The target is the bacterial ribonuclease VapC.

Target sequence: MKRYVLDSYALIAYFEGEEGAETVAGIFKDALADKAEVFLCVVNWGEMYYIALREGGDDEAELYRSTLVKYPITIIEANKELTLQAARYKAFHRISYADAYAAALTKLRKAALVTGDKEFKSLEKEITIHWIN

Starting nanobody, numbered sequentially rather than by an antibody scheme: EVQLVESGGGLVQAGGSLRLFCAASGFTVSRHNMAWLRQAPGKRREWVAMIAIDGFATYADSVKDRFTISRDNAKNTVSLQMNSLKPEDTAIYFCAALRPRSYSSDGGRLHWGQGTQVTVSS

Backbone model:
Amino acid sequence: MKRYVLDSYALIAYFEGEEGAETVAGIFKDALADKAEVFLCVVNWGEMYYIALREGGDDEAELYRSTLVKYPITIIEANKELTLQAARYKAFHRISYADAYAAALTKLRKAALVTGDKEFKSLEKEITIHWIN
Amino acid sequence: EVQLVESGGGLVQAGGSLRLFCAASGFTVSRHNMAWLRQAPGKRREWVAMIAIDGFATYADSVKDRFTISRDNAKNTVSLQMNSLKPEDTAIYFCAALRPRSYSSDGGRLHWGQGTQVTVSS
């Protein structure tokens, strides 16, 4: 069974119909058919939320929050083990801390990270990246 | 110019049915996630249904198995079939499009229609 981690880039691409939306939709379809598992770190969930809130206000943010609950996504809390791995990635790569959490979750779950955010290129030798652009 | 125009609202008895329509112009509904939301008097707007670009539909628990969202690509419309209507379904119903952001100054990425009133009498 394939394991995927989404970041906020992938979620926003899906909800807004941007390049890569069809790839993310296919991953959700596989998860509904029990052919994949999909994970999202709570930090990256929060990043999606604040971007929607800042750019579209309460209505957009709540739409994304309420609809996401219906998707086949397991939201993973930020514990010390995940945070330690994220901190290591943040220390040695030019990525945001939120991106470091997505990379850390990808590593620990032996998954593929679904993203179009090119900041992750420096991590390609450490984690598997499923590019959507 | 992006426009969404809702229609099909009206007064209906509890247990009855209505079909709402959303006509879109300025973009193609098949390339966007489309949603229905509703706002009852004195309450905040709440999500009702969404249809994704691949046809995957999701529903609020309160309307699941009673409402069906669908898309007609040839007519560039989205519809909401509402069955087994309850007085609690009384609201203004809005169509919304989730669009790629192409603006530097506007901020908003949801596009809304003006809404259509649905009133369910007991």
């Amino acid at each position: 069974m394939k394991r995927y981690v989404l970041d906020s880039y992938a979620l926003i691409a899906y909800f807004e119909g941007e390049e890569g939306a069809e790839t993310v939709a296919g991953i959700f379809k596989d998860a509904l058919a029990d052919k994949a598992e999909v994970f999202l770190c709570v930090v990256n969930w929060g990043e999606m939320y604040y971007i929607a809130l800042r750019e579209g206000g309460d209505d957009e943010a709540e739409l994304y929050r309420s609809t996401l609950v219906k998707y086949p996504i397991t939201i993973i809390e930020a514990n010390k083990e995940l945070t330690l791995q994220a901190a290591r990635y943040k220390a040695f790569h030019r990525i945001s801390y939120a991106d470091a959490y997505a990379a850390a979750l990808t590593k620990l779950r032996k998954a593929a990270l679904v993203t179009g955010d090119k900041e992750f290129k420096s991590l390609e030798k450490e984690i598997t990246i499923h590019w959507i652009n | 110019e992006v426009q969404l125009v809702e229609s099909g609202g009206g007064l209906v008895q509890a247990g009855g049915s209505l079909r709402l329509f959303c006509a879109a112009s300025g973009f193609t509904v098949s390339r966007h996630n489309m949603a229905w939301l509703r706002q009852a008097p004195g309450k905040r707007r709440e999500w009702v249904a969404m249809i994704a670009i691949d046809g995957f539909a999701t529903y609020a628990d309160s309307v699941k198995d009673r409402f069906t969202i669908s898309r007609d690509n040839a007519k560039n419309t989205v519809s909401l079939q509402m069955n087994s209507l309850k007085p609690e379904d009384t609201a203004i119903y809005f169509c919304a499009a989730l669009r790629p952001r192409s603006y530097s100054s506007d901020g908003g990425r949801l596009h809304w229609g003006q809404g259509t009133q649905v009133t369910v009498s007991s």

All structures and binding outcomes here are computed predictions, not measurements.

## Variant 1: N33Q + I53F

N33Q + I53F is predicted to be beneficial relative to the starting nanobody. In CDR2, Ile53 lies against the target's helical residues Ala21 and Glu22, and the broader Phe53 also reaches Tyr14 and Ala25. In CDR1, Gln33 still touches target Phe15 but lacks the hydrogen bond that Asn33 makes to the backbone of target Tyr14. The added aromatic packing plausibly outweighs that loss, although the edits are not tested separately. This variant becomes the template for further edits.

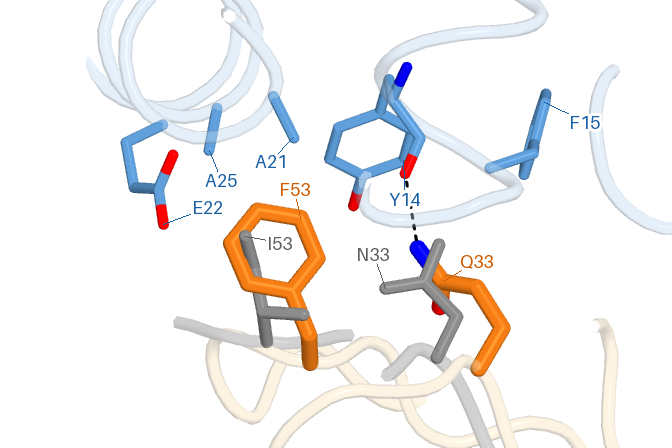
I53F and N33Q near target Tyr14, Phe15, Ala21, Glu22 and Ala25, with old side chains in gray, new ones in orange and target residues in blue. Here and below, any dashes link polar atoms that lie close in one sampled model; a bond that most other predictions lack is treated as absent in the text.

## Variant 2: A52W + S102H

With A52W + S102H, predicted affinity falls sharply. Ala52 in CDR2 touches target Tyr14, and tryptophan extends that contact to Phe15 and Gly17. In CDR3, Ser102 has a backbone hydrogen bond to target Glu18, whereas His102 makes no lasting contact. The indole may be too bulky for its site, the lost bond may matter, or both. Neither edit is kept.

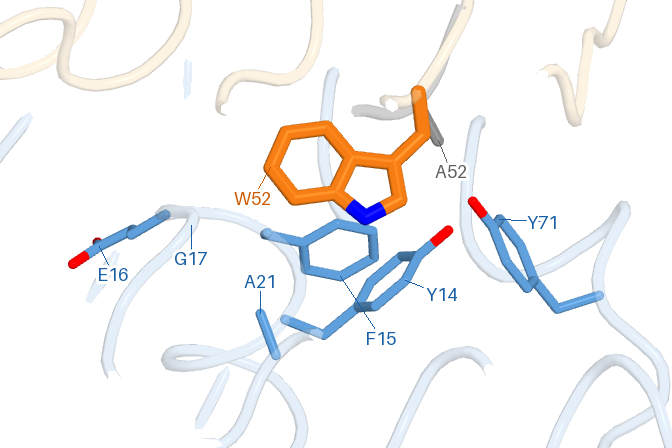
A52W among target Tyr14, Phe15, Gly17 and Tyr71.

## Variant 3: F53I + Y103F

F53I + Y103F comes out behind the template in the prediction. Ile53 touches target Gly17 and Ala21, giving up the ring's contacts with Tyr14, Glu22 and Ala25. In CDR3, Tyr103 rests against target Ser8, Tyr9 and Ile12, but Phe103, which lacks only the hydroxyl, does not stay on the target. Both edits shrink the contact surface, so either could account for the result.

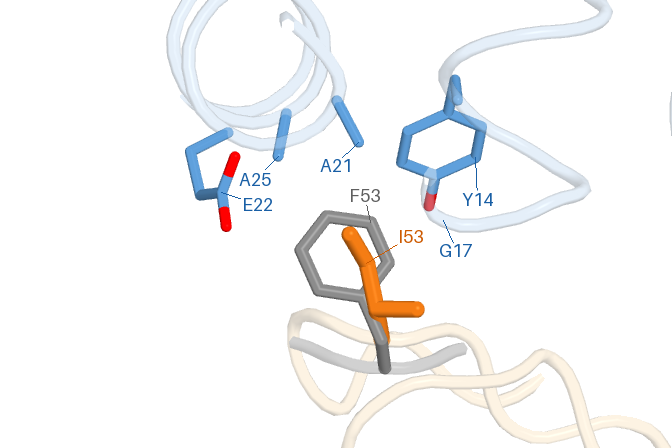
F53I beside target Tyr14, Gly17, Ala21, Glu22 and Ala25.

## Variant 4: D54Y + Y103L

The modelled interaction gets weaker with D54Y + Y103L. Tyr54 in CDR2 keeps the aspartate's contact with target Ala25 and adds packing and a hydrogen bond to Glu22. Binder Arg109 also gains salt bridges to target Glu16 and Glu55. Leu103, however, loses the tyrosine's contacts with target Ser8, Tyr9 and Ile12. Variant 3 shares this loss, which suggests that Tyr103 is useful in this template without proving it.

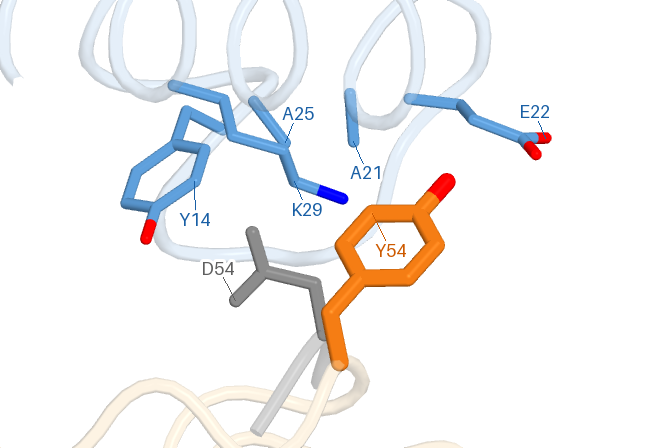
D54Y near target Ala21, Glu22, Ala25 and Lys29.

## Variant 5: F56W + R101K

F56W + R101K is predicted to be harmful. Phe56 in CDR2 sits against target Leu32 and Tyr71, and tryptophan additionally reaches Phe28 and Pro72. In CDR3, Lys101 keeps the backbone hydrogen bond to target Glu18 but loses the arginine's salt bridge, packing and backbone hydrogen bond with Glu16. Binder Leu98 and Leu110 also come away from target Phe15 and Leu63, respectively. Positive charge alone may not replace the reach of arginine's guanidinium group, though the larger ring at 56 could also be shifting the binder.

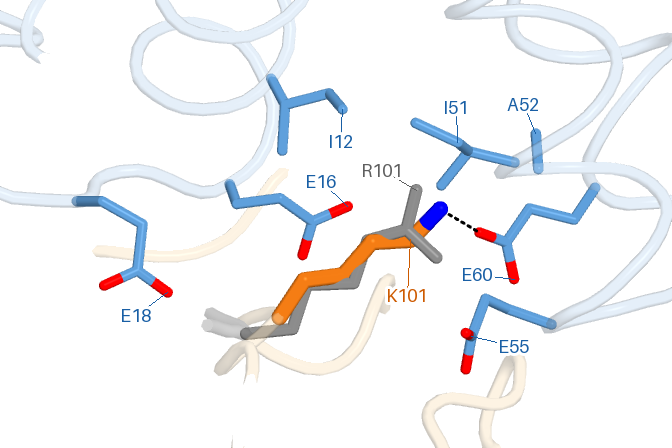
R101K with target Ile12, Glu16, Glu18, Glu55 and Glu60.

## Variant 6: A52Y + R109H

Predicted affinity falls with A52Y + R109H. Tyr52 retains the contact with target Tyr14, adds Phe15 and Tyr71, and hydrogen bonds to the latter. In CDR3, Arg109 only grazes target Glu55 and Glu60 in this template, while His109 touches Glu16 and makes a backbone hydrogen bond to Glu60. Apart from binder Ala35 leaving target Leu63, the contacts look like gains and do not explain the outcome. As in variant 2, a large residue at 52 may be hard to accommodate.

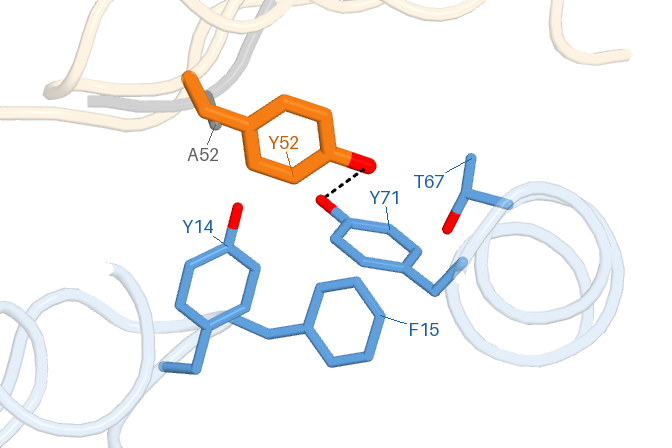
A52Y among target Tyr14, Phe15, Thr67 and Tyr71.

## Variant 7: Q33N + L98I

Q33N + L98I comes out far ahead in the prediction. Where Gln33 simply leans on target Phe15, the restored Asn33 hydrogen bonds to the backbone of both Tyr14 and Phe15. Its shorter side chain seems to put the amide at a suitable distance from the main chain.

In CDR3, Ile98 keeps the leucine's contacts with target Leu63 and Tyr64 and trades Phe15 and Glu60 for Glu16. Binder Arg109 also settles against target Glu16 and Glu60. The asparagine's bonds are a likely contributor, but the branching of isoleucine may help seat the loop too. Both edits enter the template, alongside Phe53.

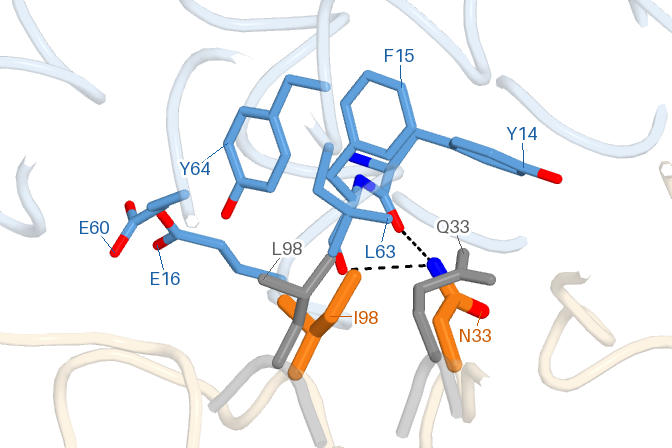
L98I and Q33N with target Tyr14, Phe15, Glu16, Leu63 and Tyr64.

## Variant 8: Y59D + R99S

Y59D + R99S is predicted to be neutral. Position 59 in CDR2 hydrogen bonds to target Lys70 through its backbone, which aspartate can do as well as tyrosine. Position 99 in CDR3 only brushes target Glu16, whether it is arginine or serine. Neither original side chain appears to contribute much directly, and the template stays as it is.

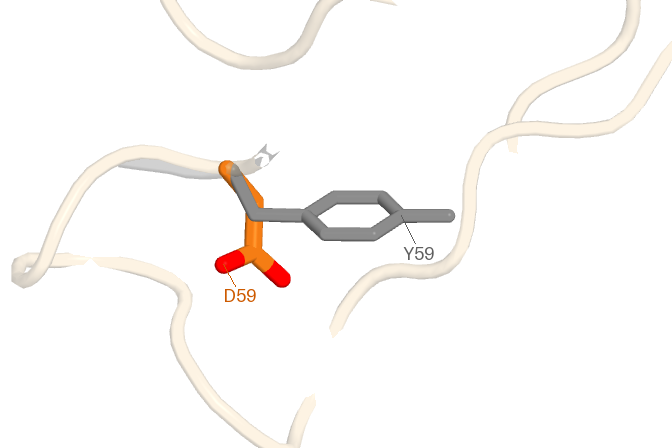
Y59D, with no target residue close enough to be drawn.

## Variant 9: R99Y + R109N

R99Y + R109N leaves predicted affinity about where it is. Tyr99, like arginine, scarcely meets target Glu16. Asn109 gives up the salt bridges to target Glu16 and Glu55, but hydrogen bonds to Glu16 and Glu60 while preserving the packing against both and the backbone bond to Glu60. A neutral hydrogen bond donor thus seems able to stand in for the charge at this position. The edits are not carried forward.

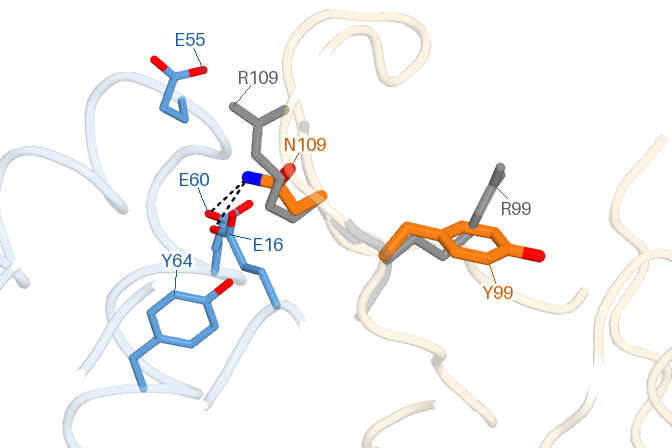
R109N and R99Y near target Glu16, Glu55, Glu60 and Tyr64.

## Variant 10: F53L + R101T

F53L + R101T is predicted to be strongly deleterious. Phe53 covers target Tyr14, Ala21, Glu22 and Ala25, whereas leucine makes only glancing contact in that area. Thr101 disengages from the target, losing the arginine's salt bridge to Glu55 and backbone hydrogen bond to Glu18. Loosening CDR2 and CDR3 together probably explains the size of the drop, but the share of each edit is unknown.

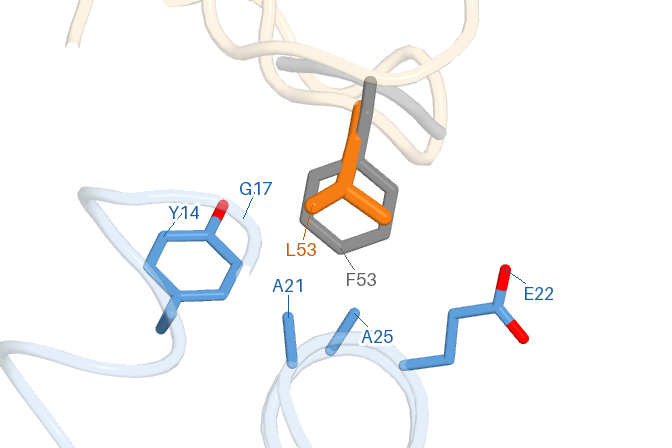
F53L beside target Tyr14, Gly17, Ala21, Glu22 and Ala25.

## Variant 11: A57I + R99L

With A57I + R99L, the modelled interaction gets stronger. Position 57 in CDR2 has no persistent target contact before or after, and Leu99 is as marginal to target Glu16 as arginine, so direct contacts do not explain the gain. Elsewhere, binder His32 gains a hydrogen bond to the backbone of target Glu16, and binder Arg45 and Asp54 close up on target Asp59 and Ala25, respectively. Some contacts disappear, including the backbone bond from binder Arg101 to target Glu18. An indirect effect on loop shape is possible. This variant becomes the template.

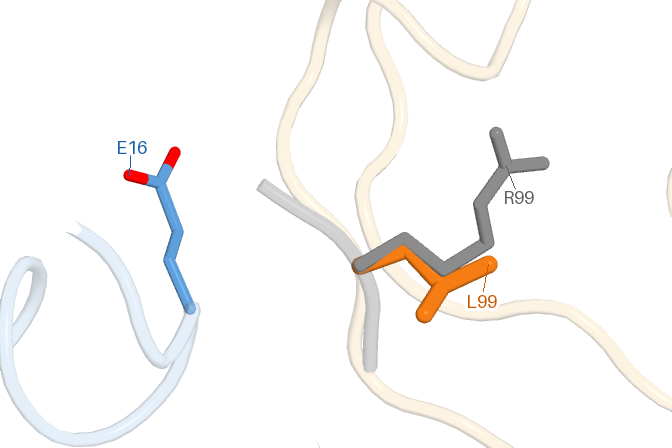
R99L next to target Glu16.

## Variant 12: I98Y + L110N

I98Y + L110N comes out far behind in the prediction. Tyr98 touches target Phe15, Leu63 and Tyr64, as isoleucine does in this template, and adds a hydrogen bond to Thr67. Further along CDR3, the polar Asn110 loses the leucine's contacts with target Asp59, Glu60 and Leu63. Binder Asn33 also loses its bonds to the backbone of target Tyr14 and Phe15, and binder Gly108 its main-chain bond with target Glu55. The larger ring may wedge the surfaces apart while the edit at 110 removes hydrophobic support.

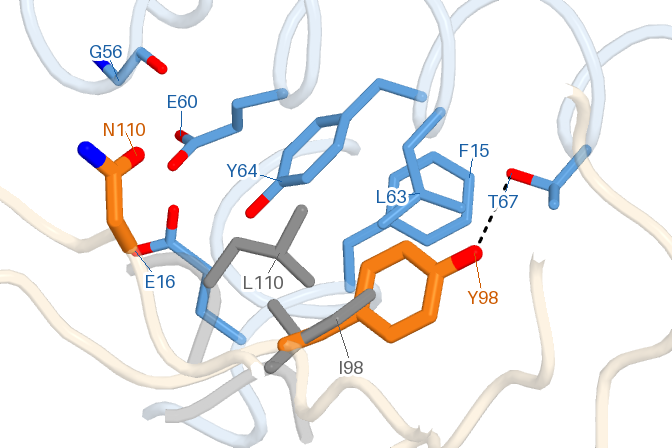
I98Y and L110N with target Phe15, Glu60, Leu63, Tyr64 and Thr67.

## Variant 13: F56Y + Y59W

F56Y + Y59W is predicted to be harmless, but no improvement. Tyr56 keeps the ring against target Leu32 and Tyr71 and adds a hydrogen bond to the backbone of Lys70. Trp59 loses the backbone bond that Tyr59 makes to that same target lysine and now only skims it. The gain and loss may cancel, or both may be minor. The template is unchanged.

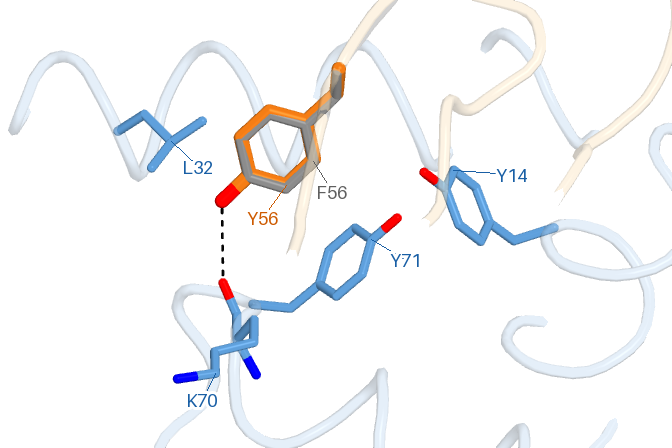
F56Y near target Tyr14, Leu32, Lys70 and Tyr71.

## Variant 14: R31T + A52I

R31T + A52I is predicted to be deleterious. In CDR1, Arg31 has a faint contact with target Gly17 that threonine does not maintain. Ile52 presses against target Tyr14, which alanine only grazes in this template. Meanwhile, binder His32 loses its bond to the backbone of target Glu16, and binder Met50 and Asp54 part from target Tyr71 and Ala25, respectively. Bulk at 52 displacing its neighbours would fit variants 2 and 6 as well, though each enlargement comes with a second edit.

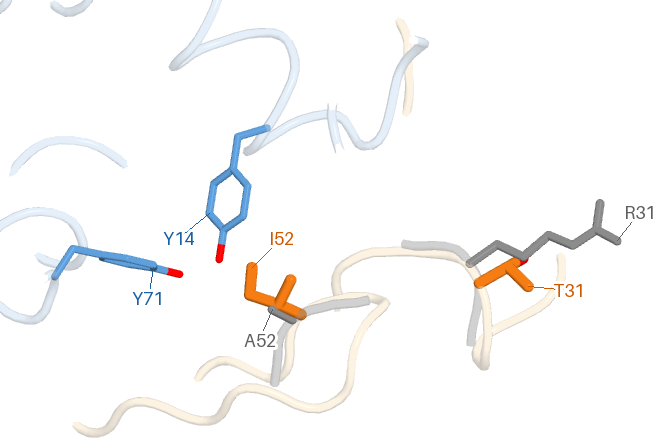
A52I and R31T with target Tyr14 and Tyr71.

## Variant 15: L99R + P100Y

For L99R + P100Y, predicted affinity falls. Arg99, like leucine, hardly touches target Glu16. In CDR3, Pro100 contacts target Glu18, and tyrosine spreads over Glu16 and Gly17 too. However, the binder loses the His32 bond to the target's Glu16 backbone, the Ile98 contact with target Phe15 and the Arg101 salt bridge to target Glu55. Proline's rigidity may help shape the loop, but the return to Arg99 also undoes part of variant 11, so either edit could be responsible.

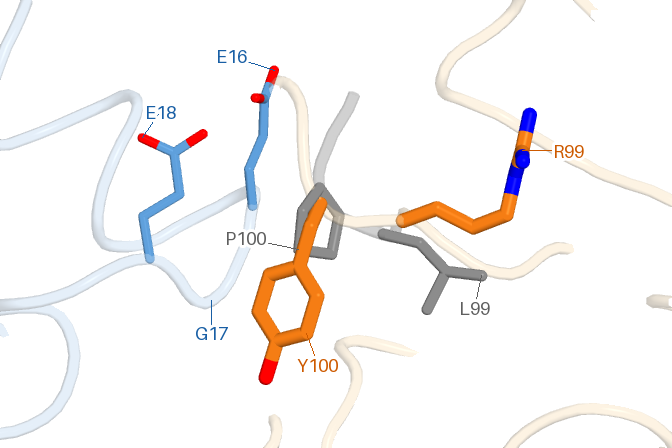
P100Y and L99R beside target Glu16, Gly17 and Glu18.

## Final design

Variant 11 is the best design overall and comes out far ahead of the starting nanobody in the prediction. It differs from the start by I53F + A57I + L98I + R99L, and its interface is modelled with confidence.

Final sequence: EVQLVESGGGLVQAGGSLRLFCAASGFTVSRHNMAWLRQAPGKRREWVAMIAFDGFITYADSVKDRFTISRDNAKNTVSLQMNSLKPEDTAIYFCAAILPRSYSSDGGRLHWGQGTQVTVSS

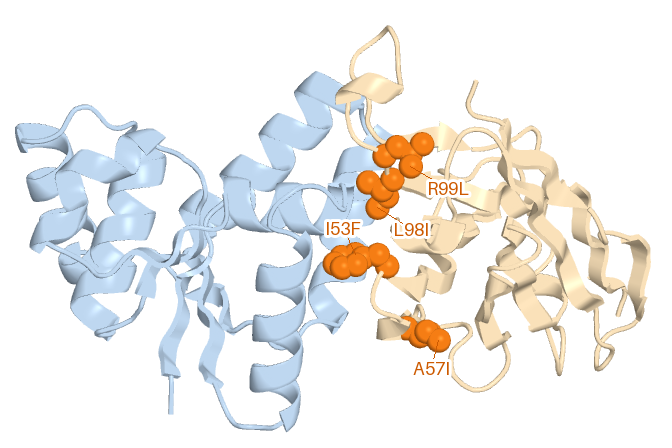
The final complex, with the target in pale blue, the binder in pale orange and side chains that differ from the start as orange spheres.

## What VapC wants from a binder

Because the edits come in pairs, preferences at single positions are inferences. The predictions favor well-fitted hydrophobic side chains against the target's helices: Phe53 over target Tyr14, Ala21, Glu22 and Ala25, Ile98 against target Phe15, Leu63 and Tyr64, and Leu110 beside target Leu63. Phenylalanine or tyrosine at 56 suits target Leu32 and Tyr71. The binder's unedited framework contributes too, with Trp47 and Trp112 lying along the target helix that runs from Asp59 to Lys70, and Arg45 and Asp61 forming salt bridges to those two residues, respectively.

Among polar contacts, the predictions favor Asn33 for bonding to the target's backbone and Arg101 for reaching its glutamates. Position 109 faces the same acidic patch and accepts arginine or asparagine. Ile57 and Leu99 are favored as a pair despite little direct contact, and position 59 tolerates very different side chains.

The predictions argue against enlarging Ala52, replacing Phe53 with an aliphatic residue, shortening Arg101, or combining a large ring at 98 with a polar residue at 110. They also lean toward keeping Pro100 and Tyr103. Extra contacts at an edited site are a poor guide on their own, since several variants gain them, lose contacts elsewhere and are predicted to bind more weakly.